Mutating an antibody against a TusA family sulfurtransferase

The target is a TusA family sulfurtransferase from Betaproteobacteria, or possibly one domain of that protein. The site comprises its N-terminal segment and first strand, parts of neighbouring strands and loops, and one side of a helix. The binder is an antibody Fv, made of a heavy-chain and a light-chain variable domain.

Target sequence: MIEANLVVDASNKTCPLPVLYAKKALQTLSVNDTLLIICTDLKAEDDLKNFCKKKGHLYVSGELKDDKLFIILKKC

Starting design: VH: QVQLVQSGAEVKKPGASVKVSCRASGYTLKYDASSWVRQAPGQGLEWMGWIRASLSLKDYSQKLQGRVTMTTDTSTNTVYMELRTLQSDDTAVYYCARGPLRTYNNDEGFGMDVWGQGTTVTVSS VL: DVVMTQSPLSLPVTLGQPASISCRSSQSLLLGDGTNYLNWFQQGPGQSPRRLIYKASTRASGVPDRFSGSGSGTDFTLKISRVEAEDVGVYYCMQSRTLRLTFGGGTKVEIK

Computed backbone of the complex, before any changes:
């Protein structure tokens, strides 16, 4: 069950693109909306955690499933 | 020509399952979301769920969670909806439709712009 | 889930006259990008639904310009400037702001 307001496909993208995509997508959301970003670069998890901490957003969760990393961020 | 063609009408007894197929032509199904919508006799439209195979994503309406499964067969460009544990109030016309799944890098231009012809499922005791 | 409420339930109209259908959502459909994620569909008798309007006011391809959508936030309107015989049927709004979609209850347009 997906608890997100927007999906970003960052499959087959490496640094810095997953963070750039997340940044741009969060700009379109309202405060407290959630973003599901799908990554295949496993380094993206730490990059997105650092991005959220730096910009004041919330890293909600990350799950590895079917060789894809499903990450939920919350705009704050 | 973009088209969705569904499998034929079904008559089922309570407790059975039904699996409806929806074959796409004119586009590659796995790169778009496919939704299922049902309509009981004389009633409105009820969204059931969506699936997008290229993103390994699917979600179902809360009411149907646990009873519905959506799958794709990319080799035949077909999406399936299976509804289990049928009851009489599951009697409806079942539609497939292209989209929507709002994503950052995909606009809503394909949001339910193409619909299948509908599949009547009758559940009677 | 977002609840969508349409009014009226039934709308008898005279050919050539305007028609107006209201749709209200239980929460705002406006996102931070300024877009309202509200859609309108038409279903003629015995037919599959057809998309008329998306993003609150954008007509889908092939939809006559007598159909227009307006509104923002929680209140939306579909207008038919001059009703034609082929416009009979049931009209539904649908929100797509959330990934789980919800339809309004429908408005039946019929010729009186």
């Amino acid at each position: 069950m997906i608890e997100a307001n927007l999906v970003v496909d960052a499959s087959n993208k490496t640094c810095p693109l997953p963070v750039l995509y997340a940044k741009k997508a969060l700009q379109t959301l309202s405060v407290n909306d959630t973003l599901l970003i799908i990554c295949t670069d496993l380094k993206a998890e730490d990059d997105l955690k650092n991005f959220c901490k730096k910009k004041g957003h919330l890293y909600v969760s990350g799950e590895l499933k079917d060789d894809k990393l499903f990450i939920i961020l919350k705009k704050c | 020509q973009v088209q969705l063609v569904q499998s034929g009408a079904e008559v089922k007894k309570p407790g059975a399952s039904v699996k409806v197929s929806c074959r796409a032509s004119g586009y590659t199904l796995k790169y778009d979301a496919s939704s299922w919508v049902r309509q009981a006799p004389g009633q409105g439209l009820e969204w059931m769920g969506w699936i997008r195979a290229s993103l390994s994503l699917k979600d179902y309406s809360q009411k149907l969670q646990g009873r519905v499964t959506m799958t794709t067969d990319t080799s035949t460009n077909t999406v399936y909806m299976e509804l289990r544990t049928l009851q009489s109030d599951d009697t409806a016309v079942y539609y497939c439709a292209r989209g929507p799944l709002r994503t950052y890098n995909n606009d809503e231009g394909f949001g339910m712009d193409v619909w299948g012809q509908g599949t009547t499922v009758t559940v009677s005791s | 889930d977002v609840v969508m409420t349409q009014s009226p339930l039934s709308l008898p109209v005279t050919l050539g006259q305007p028609a107006s259908i209201s749709c209200r959502s239980s929460q705002s459909l406006l996102l931070g990008d300024g877009t309202n994620y509200l859609n309108w569909f038409q279903q003629g008798p015995g037919q599959s639904p057809r998309r008329l309007i998306y993003k609150a006011s954008t007509r889908a391809s092939g939809v006559p310009d007598r159909f227009s959508g307006s509104g923002s936030g929680t209140d939306f309107t579909l207008k038919i400037s001059r009703v034609e015989a082929e416009d009979v049927g049931v009209y539904y709004c649908m929100q797509s702001r959330t990934l789980r979609l919800t339809f309004g209850g429908g408005t039946k347009v019929e010729i009186k």

Residues are numbered sequentially along each chain, not by an antibody convention. All structures and binding effects here come from computation, not from measurement. Each round mutates the running best, which at first is the starting design.

1. Light-chain Arg97, in CDR-L3, forms a salt bridge with target Asp33. Is the Arg97 to Lys variant predicted to bind less well than the running best? No, about as well. The lysine loses the bridge and only grazes target Asn5, so that pairing seems dispensable here, at least while the positive charge remains. The running best keeps its arginine.

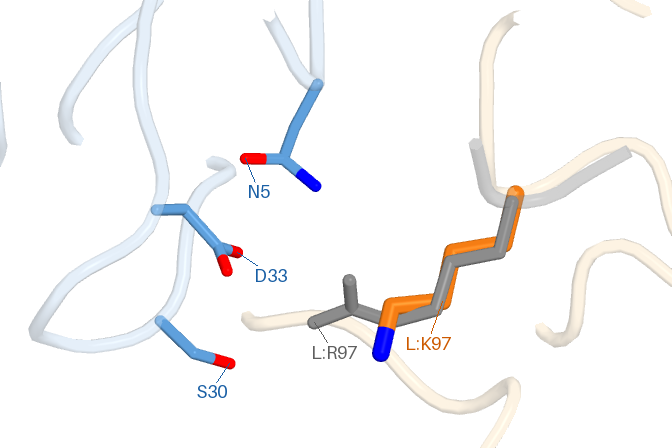
Light-chain Arg97 to Lys near target Asn5, Ser30 and Asp33, with the old side chain gray, the new one orange and target residues blue. Only one of the repeated predictions is pictured each time, with dashes for its possible hydrogen bonds; the text goes by what most predictions agree on, which may be fewer bonds.

2. Heavy-chain Asp59, in CDR-H2, lies against target Ile2 and hydrogen-bonds to its backbone. Light-chain Leu99, in CDR-L3, packs against target Ile2, Ala4 and Val7. With Asp59 to Trp and Leu99 to Val, is the antibody expected to hold on as well as before? No, far less well. No reliable bound structure emerges. Tryptophan lacks the hydrogen-bond acceptor and valine has less reach than leucine, so either could be responsible.

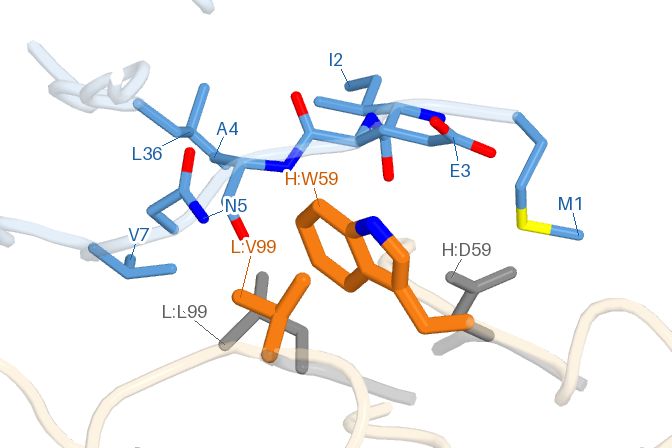
Heavy-chain Asp59 to Trp and light-chain Leu99 to Val near target Met1, Ile2, Ala4 and Val7.

3. Heavy-chain Ser56, in CDR-H2, brushes target Asp66, Lys68 and Phe70. Assume Ser56 to Leu is introduced. Is binding predicted to drop? Yes, it drops, and the antibody's placement becomes uncertain. A larger, nonpolar side chain may sit poorly beside these charged target residues.

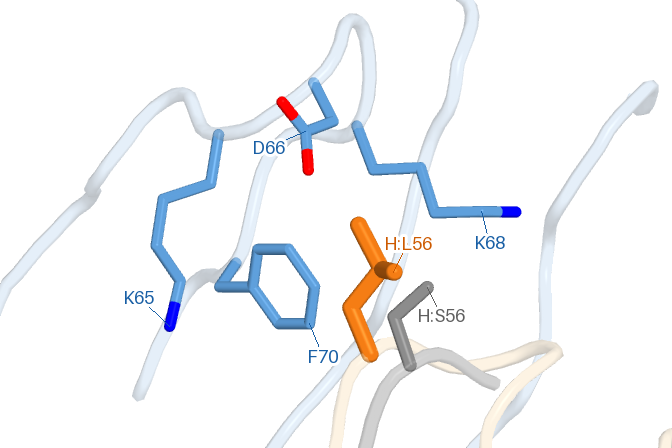
Heavy-chain Ser56 to Leu near target Lys65, Asp66, Lys68 and Phe70.

4. Heavy-chain Asp59 to Ser replaces only the residue that hydrogen-bonds to the backbone of target Ile2. Is it true that this would impair recognition? True, and severely, by prediction. The model finds no dependable binding position. Serine is polar but short and uncharged, which suggests that the reach or charge of the carboxylate matters.

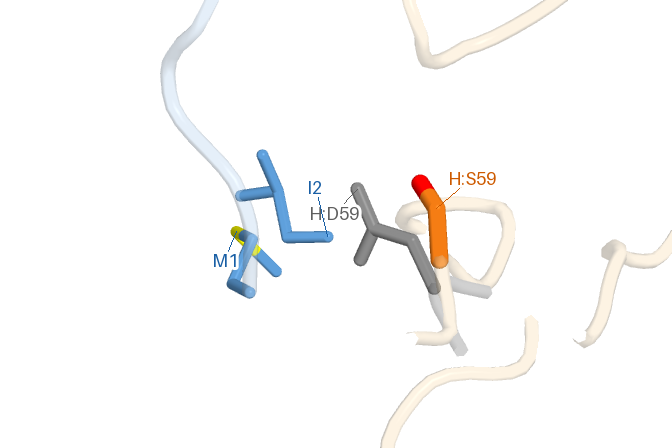
Heavy-chain Asp59 to Ser, overlaid on the earlier design's pose, near target Met1 and Ile2.

5. Heavy-chain Asp59 to Trp now comes with light-chain Leu99 to Tyr. Both original residues touch target Ile2, and the leucine also meets target Ala4 and Val7. Is predicted binding better, or not? Not; it is much worse, with no trustworthy complex. Two large rings may crowd the target's N-terminus, but round 4 suggests that losing the aspartate could be enough.

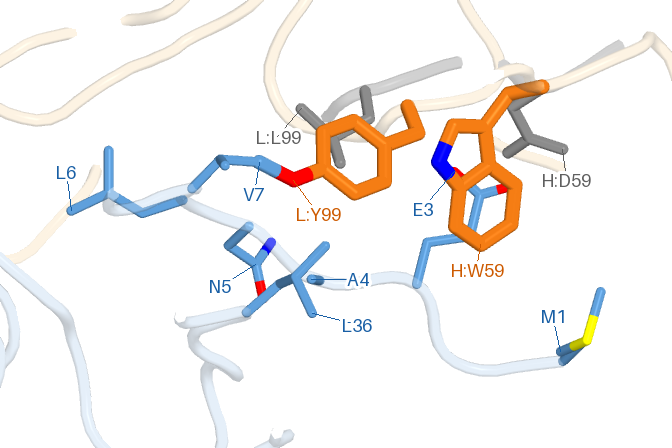
Heavy-chain Asp59 to Trp and light-chain Leu99 to Tyr near target Met1, Ala4, Val7 and Leu36.

6. Heavy-chain Leu57, in CDR-H2, nestles among target Ile2, Val7, Leu36, Ile38 and Phe70, while heavy-chain Asp59 bonds to the target's Ile2 backbone. Are Leu57 to Met and Asp59 to Met tolerated without loss of affinity? No, predicted affinity falls steeply, and the binding mode is unresolved. Methionine could plausibly suit the hydrophobic patch, but the simultaneous loss of the carboxylate prevents judging it.

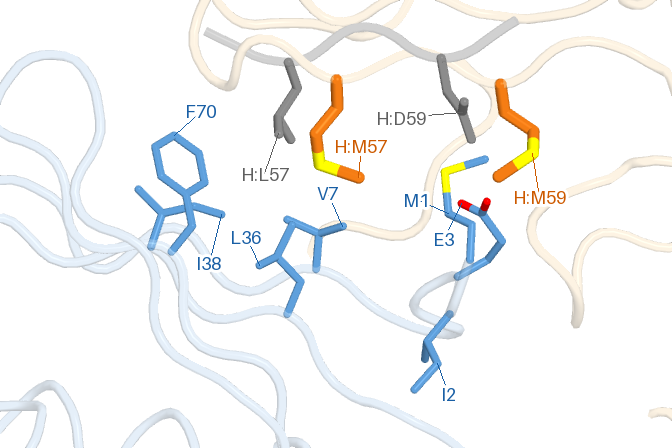
Heavy-chain Leu57 to Met and Asp59 to Met near target Ile2, Val7, Leu36, Ile38 and Phe70.

7. Heavy-chain Leu57 fills that hydrophobic patch, and heavy-chain Asn105, in CDR-H3, hydrogen-bonds to the backbone of target Asp9. Does the variant with Leu57 to Phe and Asn105 to Val bind less well than the running best? Yes, far less well in the model, which cannot place it with confidence. The ring may be too bulky, and valine's side chain cannot hydrogen-bond; the two effects are not separated.

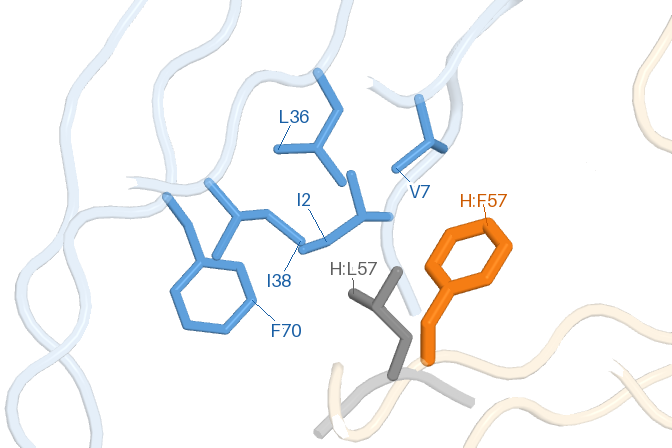
Heavy-chain Leu57 to Phe near target Ile2, Val7, Leu36, Ile38 and Phe70.

8. Light-chain Arg97 still pairs with target Asp33. Does the Arg97 to Gln variant hold onto the target as well as before? No, its predicted hold is much weaker, and no clear pose is found. Since lysine is tolerated even without the salt bridge, positive charge in this area may matter more than the exact pairing.

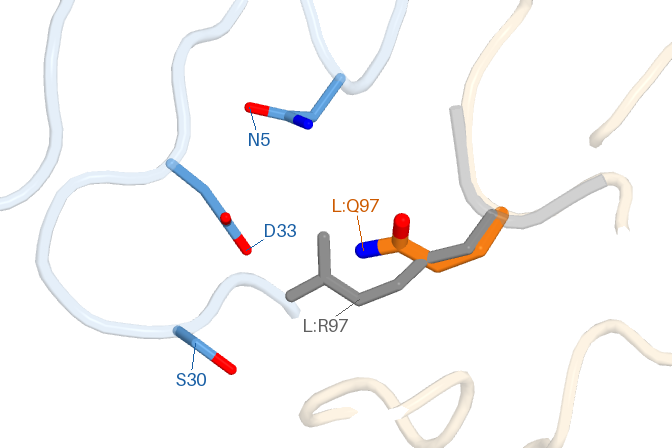
Light-chain Arg97 to Gln, overlaid on the earlier design's pose, near target Asn5, Ser30 and Asp33.

9. Heavy-chain Thr103, in CDR-H3, rests on target Val7. Suppose Thr103 to Val is introduced. Is binding predicted to drop? No, it is predicted to rise. Valine keeps the contact and has nearly the same shape, with a methyl replacing the hydroxyl, which probably suits a nonpolar neighbour. Elsewhere, light-chain Arg97 gains a backbone hydrogen bond with target Asn5, and light-chain Leu99 bonds backbone to backbone with target Ala4. This variant becomes the running best.

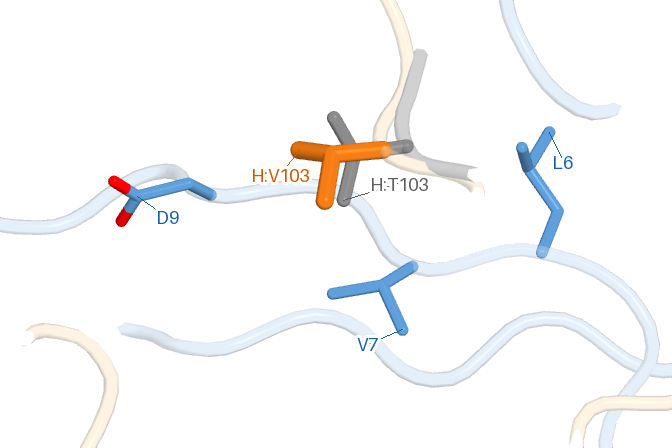
Heavy-chain Thr103 to Val near target Leu6, Val7 and Asp9.

10. Light-chain Leu31, in CDR-L1, leans on target Leu29. Is it true that Leu31 to Asp would impair recognition? True; the computed loss is large, and the complex is no longer reliably modelled. The likely cause is a charge placed where two leucines had shielded each other from water.

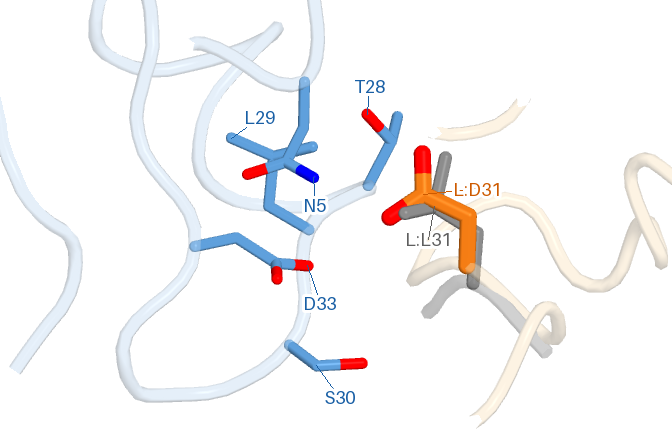
Light-chain Leu31 to Asp, overlaid on the earlier design's pose, near target Thr28, Leu29, Ser30 and Asp33.

11. In CDR-H3, heavy-chain Tyr104 packs against target Leu6, Val8, Lys24 and Ala25 and bonds backbone to backbone with target Val7. Heavy-chain Asn106 has no lasting target contact. Is predicted binding better after Tyr104 to Trp and Asn106 to Glu, or not? Better, yes. Tryptophan keeps those contacts and also reaches target Tyr21, while the glutamate makes no stable contact. Fuller packing between the target's strand and helix is a plausible reason, though neither mutation is tested alone. Both enter the running best.

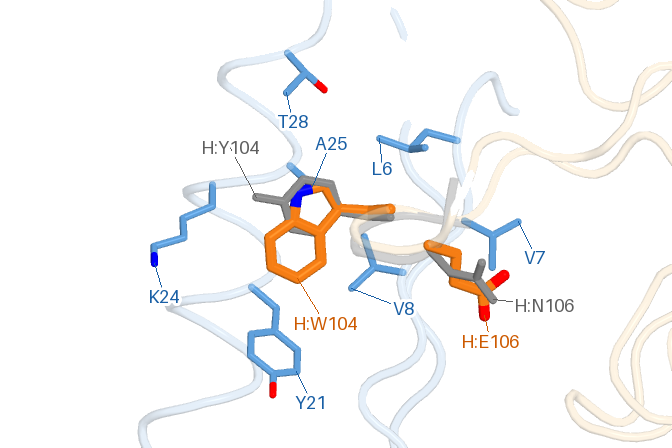
Heavy-chain Tyr104 to Trp and Asn106 to Glu, with target Leu6, Val8, Tyr21, Lys24 and Ala25.

12. Heavy-chain Leu101, in CDR-H3, touches target Val7. Is Leu101 to Phe tolerated without loss of affinity? No, much of the predicted affinity is lost, and no convincing bound arrangement remains. Both residues are hydrophobic, so shape is the likelier problem: several binder side chains already gather around this target valine, perhaps leaving no room for a rigid ring.

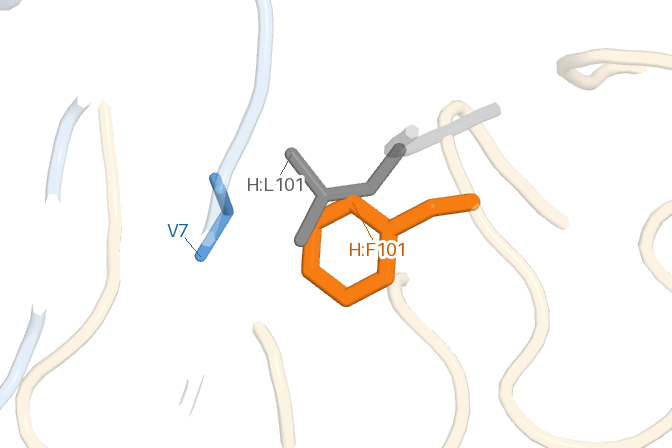
Heavy-chain Leu101 to Phe, overlaid on the earlier design's pose, near target Val7.

13. Light-chain Asp33, in CDR-L1, makes a backbone-to-backbone hydrogen bond with target Thr28. Is the light-chain Asp33 to His variant predicted to bind less well than the running best? Yes, far less well, with its position on the target in doubt. Histidine has the same backbone, so the contact alone does not explain this. The aspartate may help shape the loop.

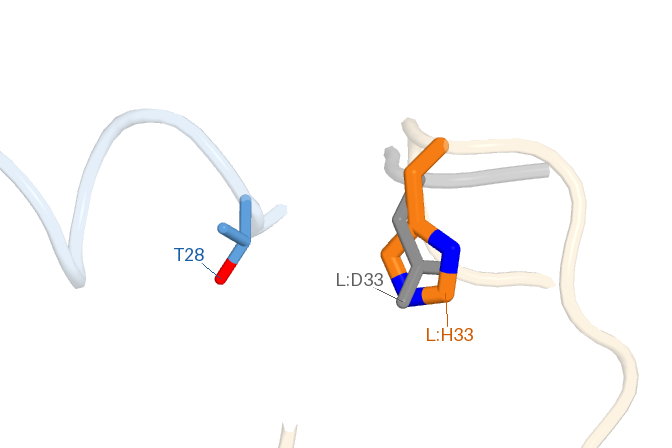
Light-chain Asp33 to His, overlaid on the earlier design's pose, near target Thr28.

14. Light-chain Arg97 has a salt bridge with target Asp33 and a backbone hydrogen bond with target Asn5. Its neighbour, light-chain Thr98, skims target Ala4 and Asn5. With Arg97 to Glu and Thr98 to Tyr, does the antibody still hold on as well? No, it is expected to hold on far worse, and no credible pose results. Glutamate would probably repel target Asp33, consistent with round 8, though the tyrosine may contribute.

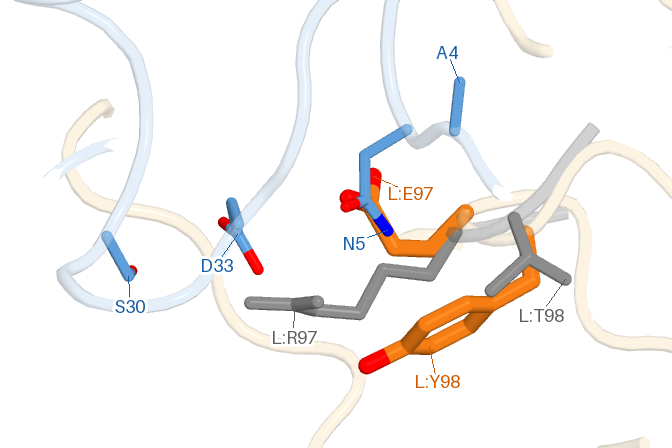
Light-chain Arg97 to Glu and Thr98 to Tyr, overlaid on the earlier design's pose, near target Ala4, Asn5 and Asp33.

15. Heavy-chain Arg102, in CDR-H3, lies along target Leu6 and bonds backbone to backbone with target Val7. Assume Arg102 to Tyr is introduced. Is binding predicted to drop? Yes, sharply, and the model settles on no firm complex. A stiff ring may fail to follow the path of the flexible arginine, disturbing the backbone pairing; the lost charge may also count.

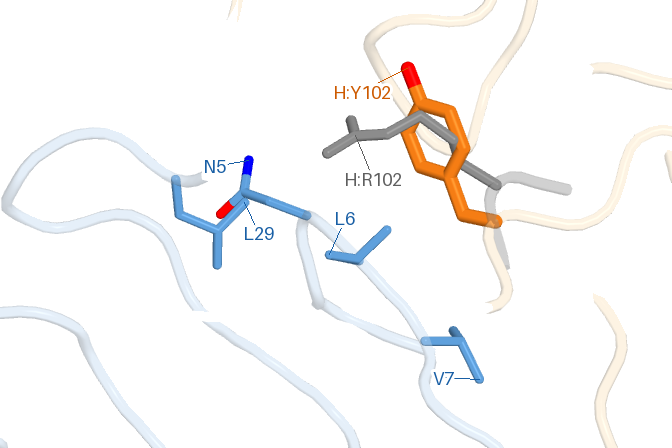
Heavy-chain Arg102 to Tyr near target Asn5, Leu6, Val7 and Leu29.

16. Light-chain Gly32, in CDR-L1, has a backbone hydrogen bond with target Ser30, and light-chain Arg97 engages target Asn5 and Asp33. Is it true that Gly32 to Leu with Arg97 to Lys would impair recognition? True, predicted recognition suffers badly. The leucine packs against target Thr28, Leu29 and Ser30 and bonds to the Thr28 backbone, while light-chain Asp33 loses its own bond there. The lysine keeps the salt bridge but not the Asn5 bond. Round 1 makes the leucine the likelier cause, perhaps through loop distortion, though that round uses an earlier design. Added contacts need not mean improvement.

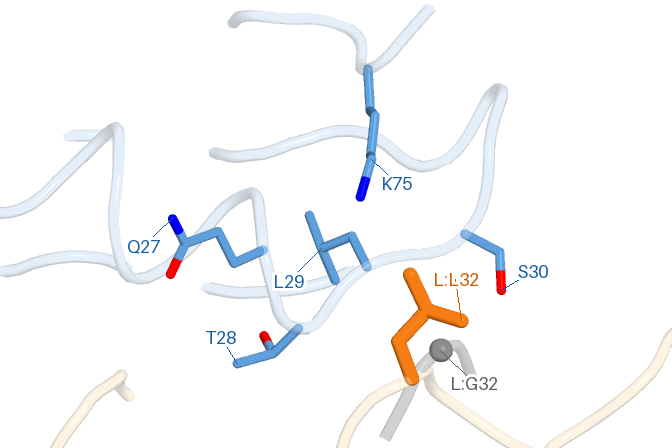
Light-chain Gly32 to Leu near target Gln27, Thr28, Leu29 and Ser30.

17. Heavy-chain Trp104 spans target Leu6, Val8, Tyr21, Lys24 and Ala25, and light-chain Gly32 bonds to target Ser30. Is predicted binding better after Trp104 to Ile and Gly32 to Pro, or not? Not; it is far worse, and the docking is unreliable. Isoleucine offers much less surface, while proline restricts the backbone and removes its amide hydrogen. Either could account for the result.

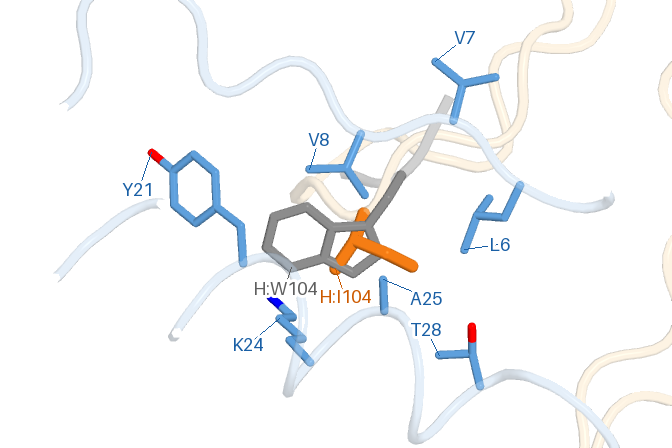
Heavy-chain Trp104 to Ile near target Leu6, Val8, Tyr21, Lys24 and Ala25.

18. Heavy-chain Lys58, in CDR-H2, grazes target Ile2, and light-chain Thr98 lightly touches target Ala4 and Asn5. Are Lys58 to Glu and Thr98 to Leu tolerated without loss of affinity? Yes, and predicted affinity even improves. The glutamate forms a salt bridge with target Lys65, the leucine's contacts stay marginal, and light-chain Leu99 no longer packs against target Val7. The new charge pair is an appealing explanation, but the mutations are not tested apart. Both join the running best.

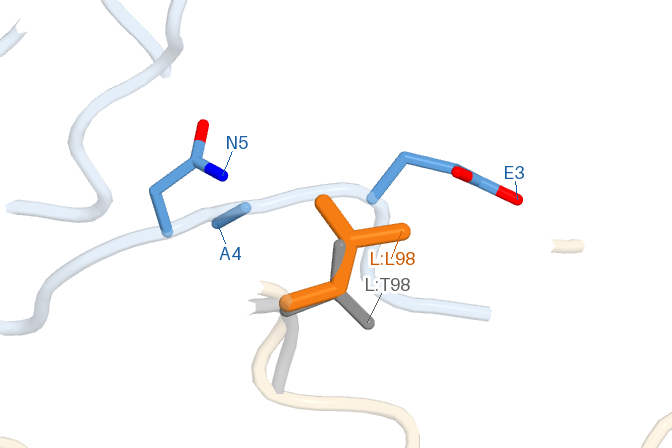
Light-chain Thr98 to Leu near target Glu3, Ala4 and Asn5.

The best design overall is that of round 18, carrying heavy-chain Lys58 to Glu, Thr103 to Val, Tyr104 to Trp and Asn106 to Glu, plus light-chain Thr98 to Leu. It is predicted to bind far better than the starting design, with a confidently modelled interface.

Final design: VH: QVQLVQSGAEVKKPGASVKVSCRASGYTLKYDASSWVRQAPGQGLEWMGWIRASLSLEDYSQKLQGRVTMTTDTSTNTVYMELRTLQSDDTAVYYCARGPLRVWNEDEGFGMDVWGQGTTVTVSS VL: DVVMTQSPLSLPVTLGQPASISCRSSQSLLLGDGTNYLNWFQQGPGQSPRRLIYKASTRASGVPDRFSGSGSGTDFTLKISRVEAEDVGVYYCMQSRLLRLTFGGGTKVEIK

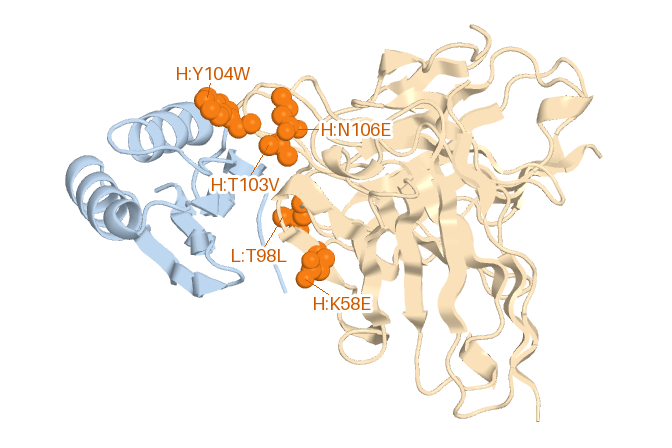
The whole final complex, with the target pale blue, the binder pale orange and side chains that differ from the start as orange spheres.

The predictions favor a binder that pairs with the target's backbone around Val7 and covers the nearby hydrophobic surface. In the heavy chain, that means Arg102 along the strand, aliphatic residues at 101 and 103, and a large aromatic at 104 reaching the helix. Heavy-chain Leu57 covers target Ile2, Val7, Leu36 and Phe70, while light-chain Leu31 meets target Leu29.

Around this core, the predictions favor heavy-chain Asp59 at the target's Ile2 backbone, a small polar residue at heavy-chain 56 near target Lys68, and a positive charge at light-chain 97 near target Asp33. An acid at heavy-chain 58 facing target Lys65 and glycine at light-chain 32 also appear suitable, though the evidence comes from paired mutations. The clearest changes to avoid are losing the charge at heavy-chain 59 or light-chain 97, putting an acid at light-chain 31, enlarging heavy-chain 56, and placing rings at heavy-chain 101 or 102 or light-chain 33.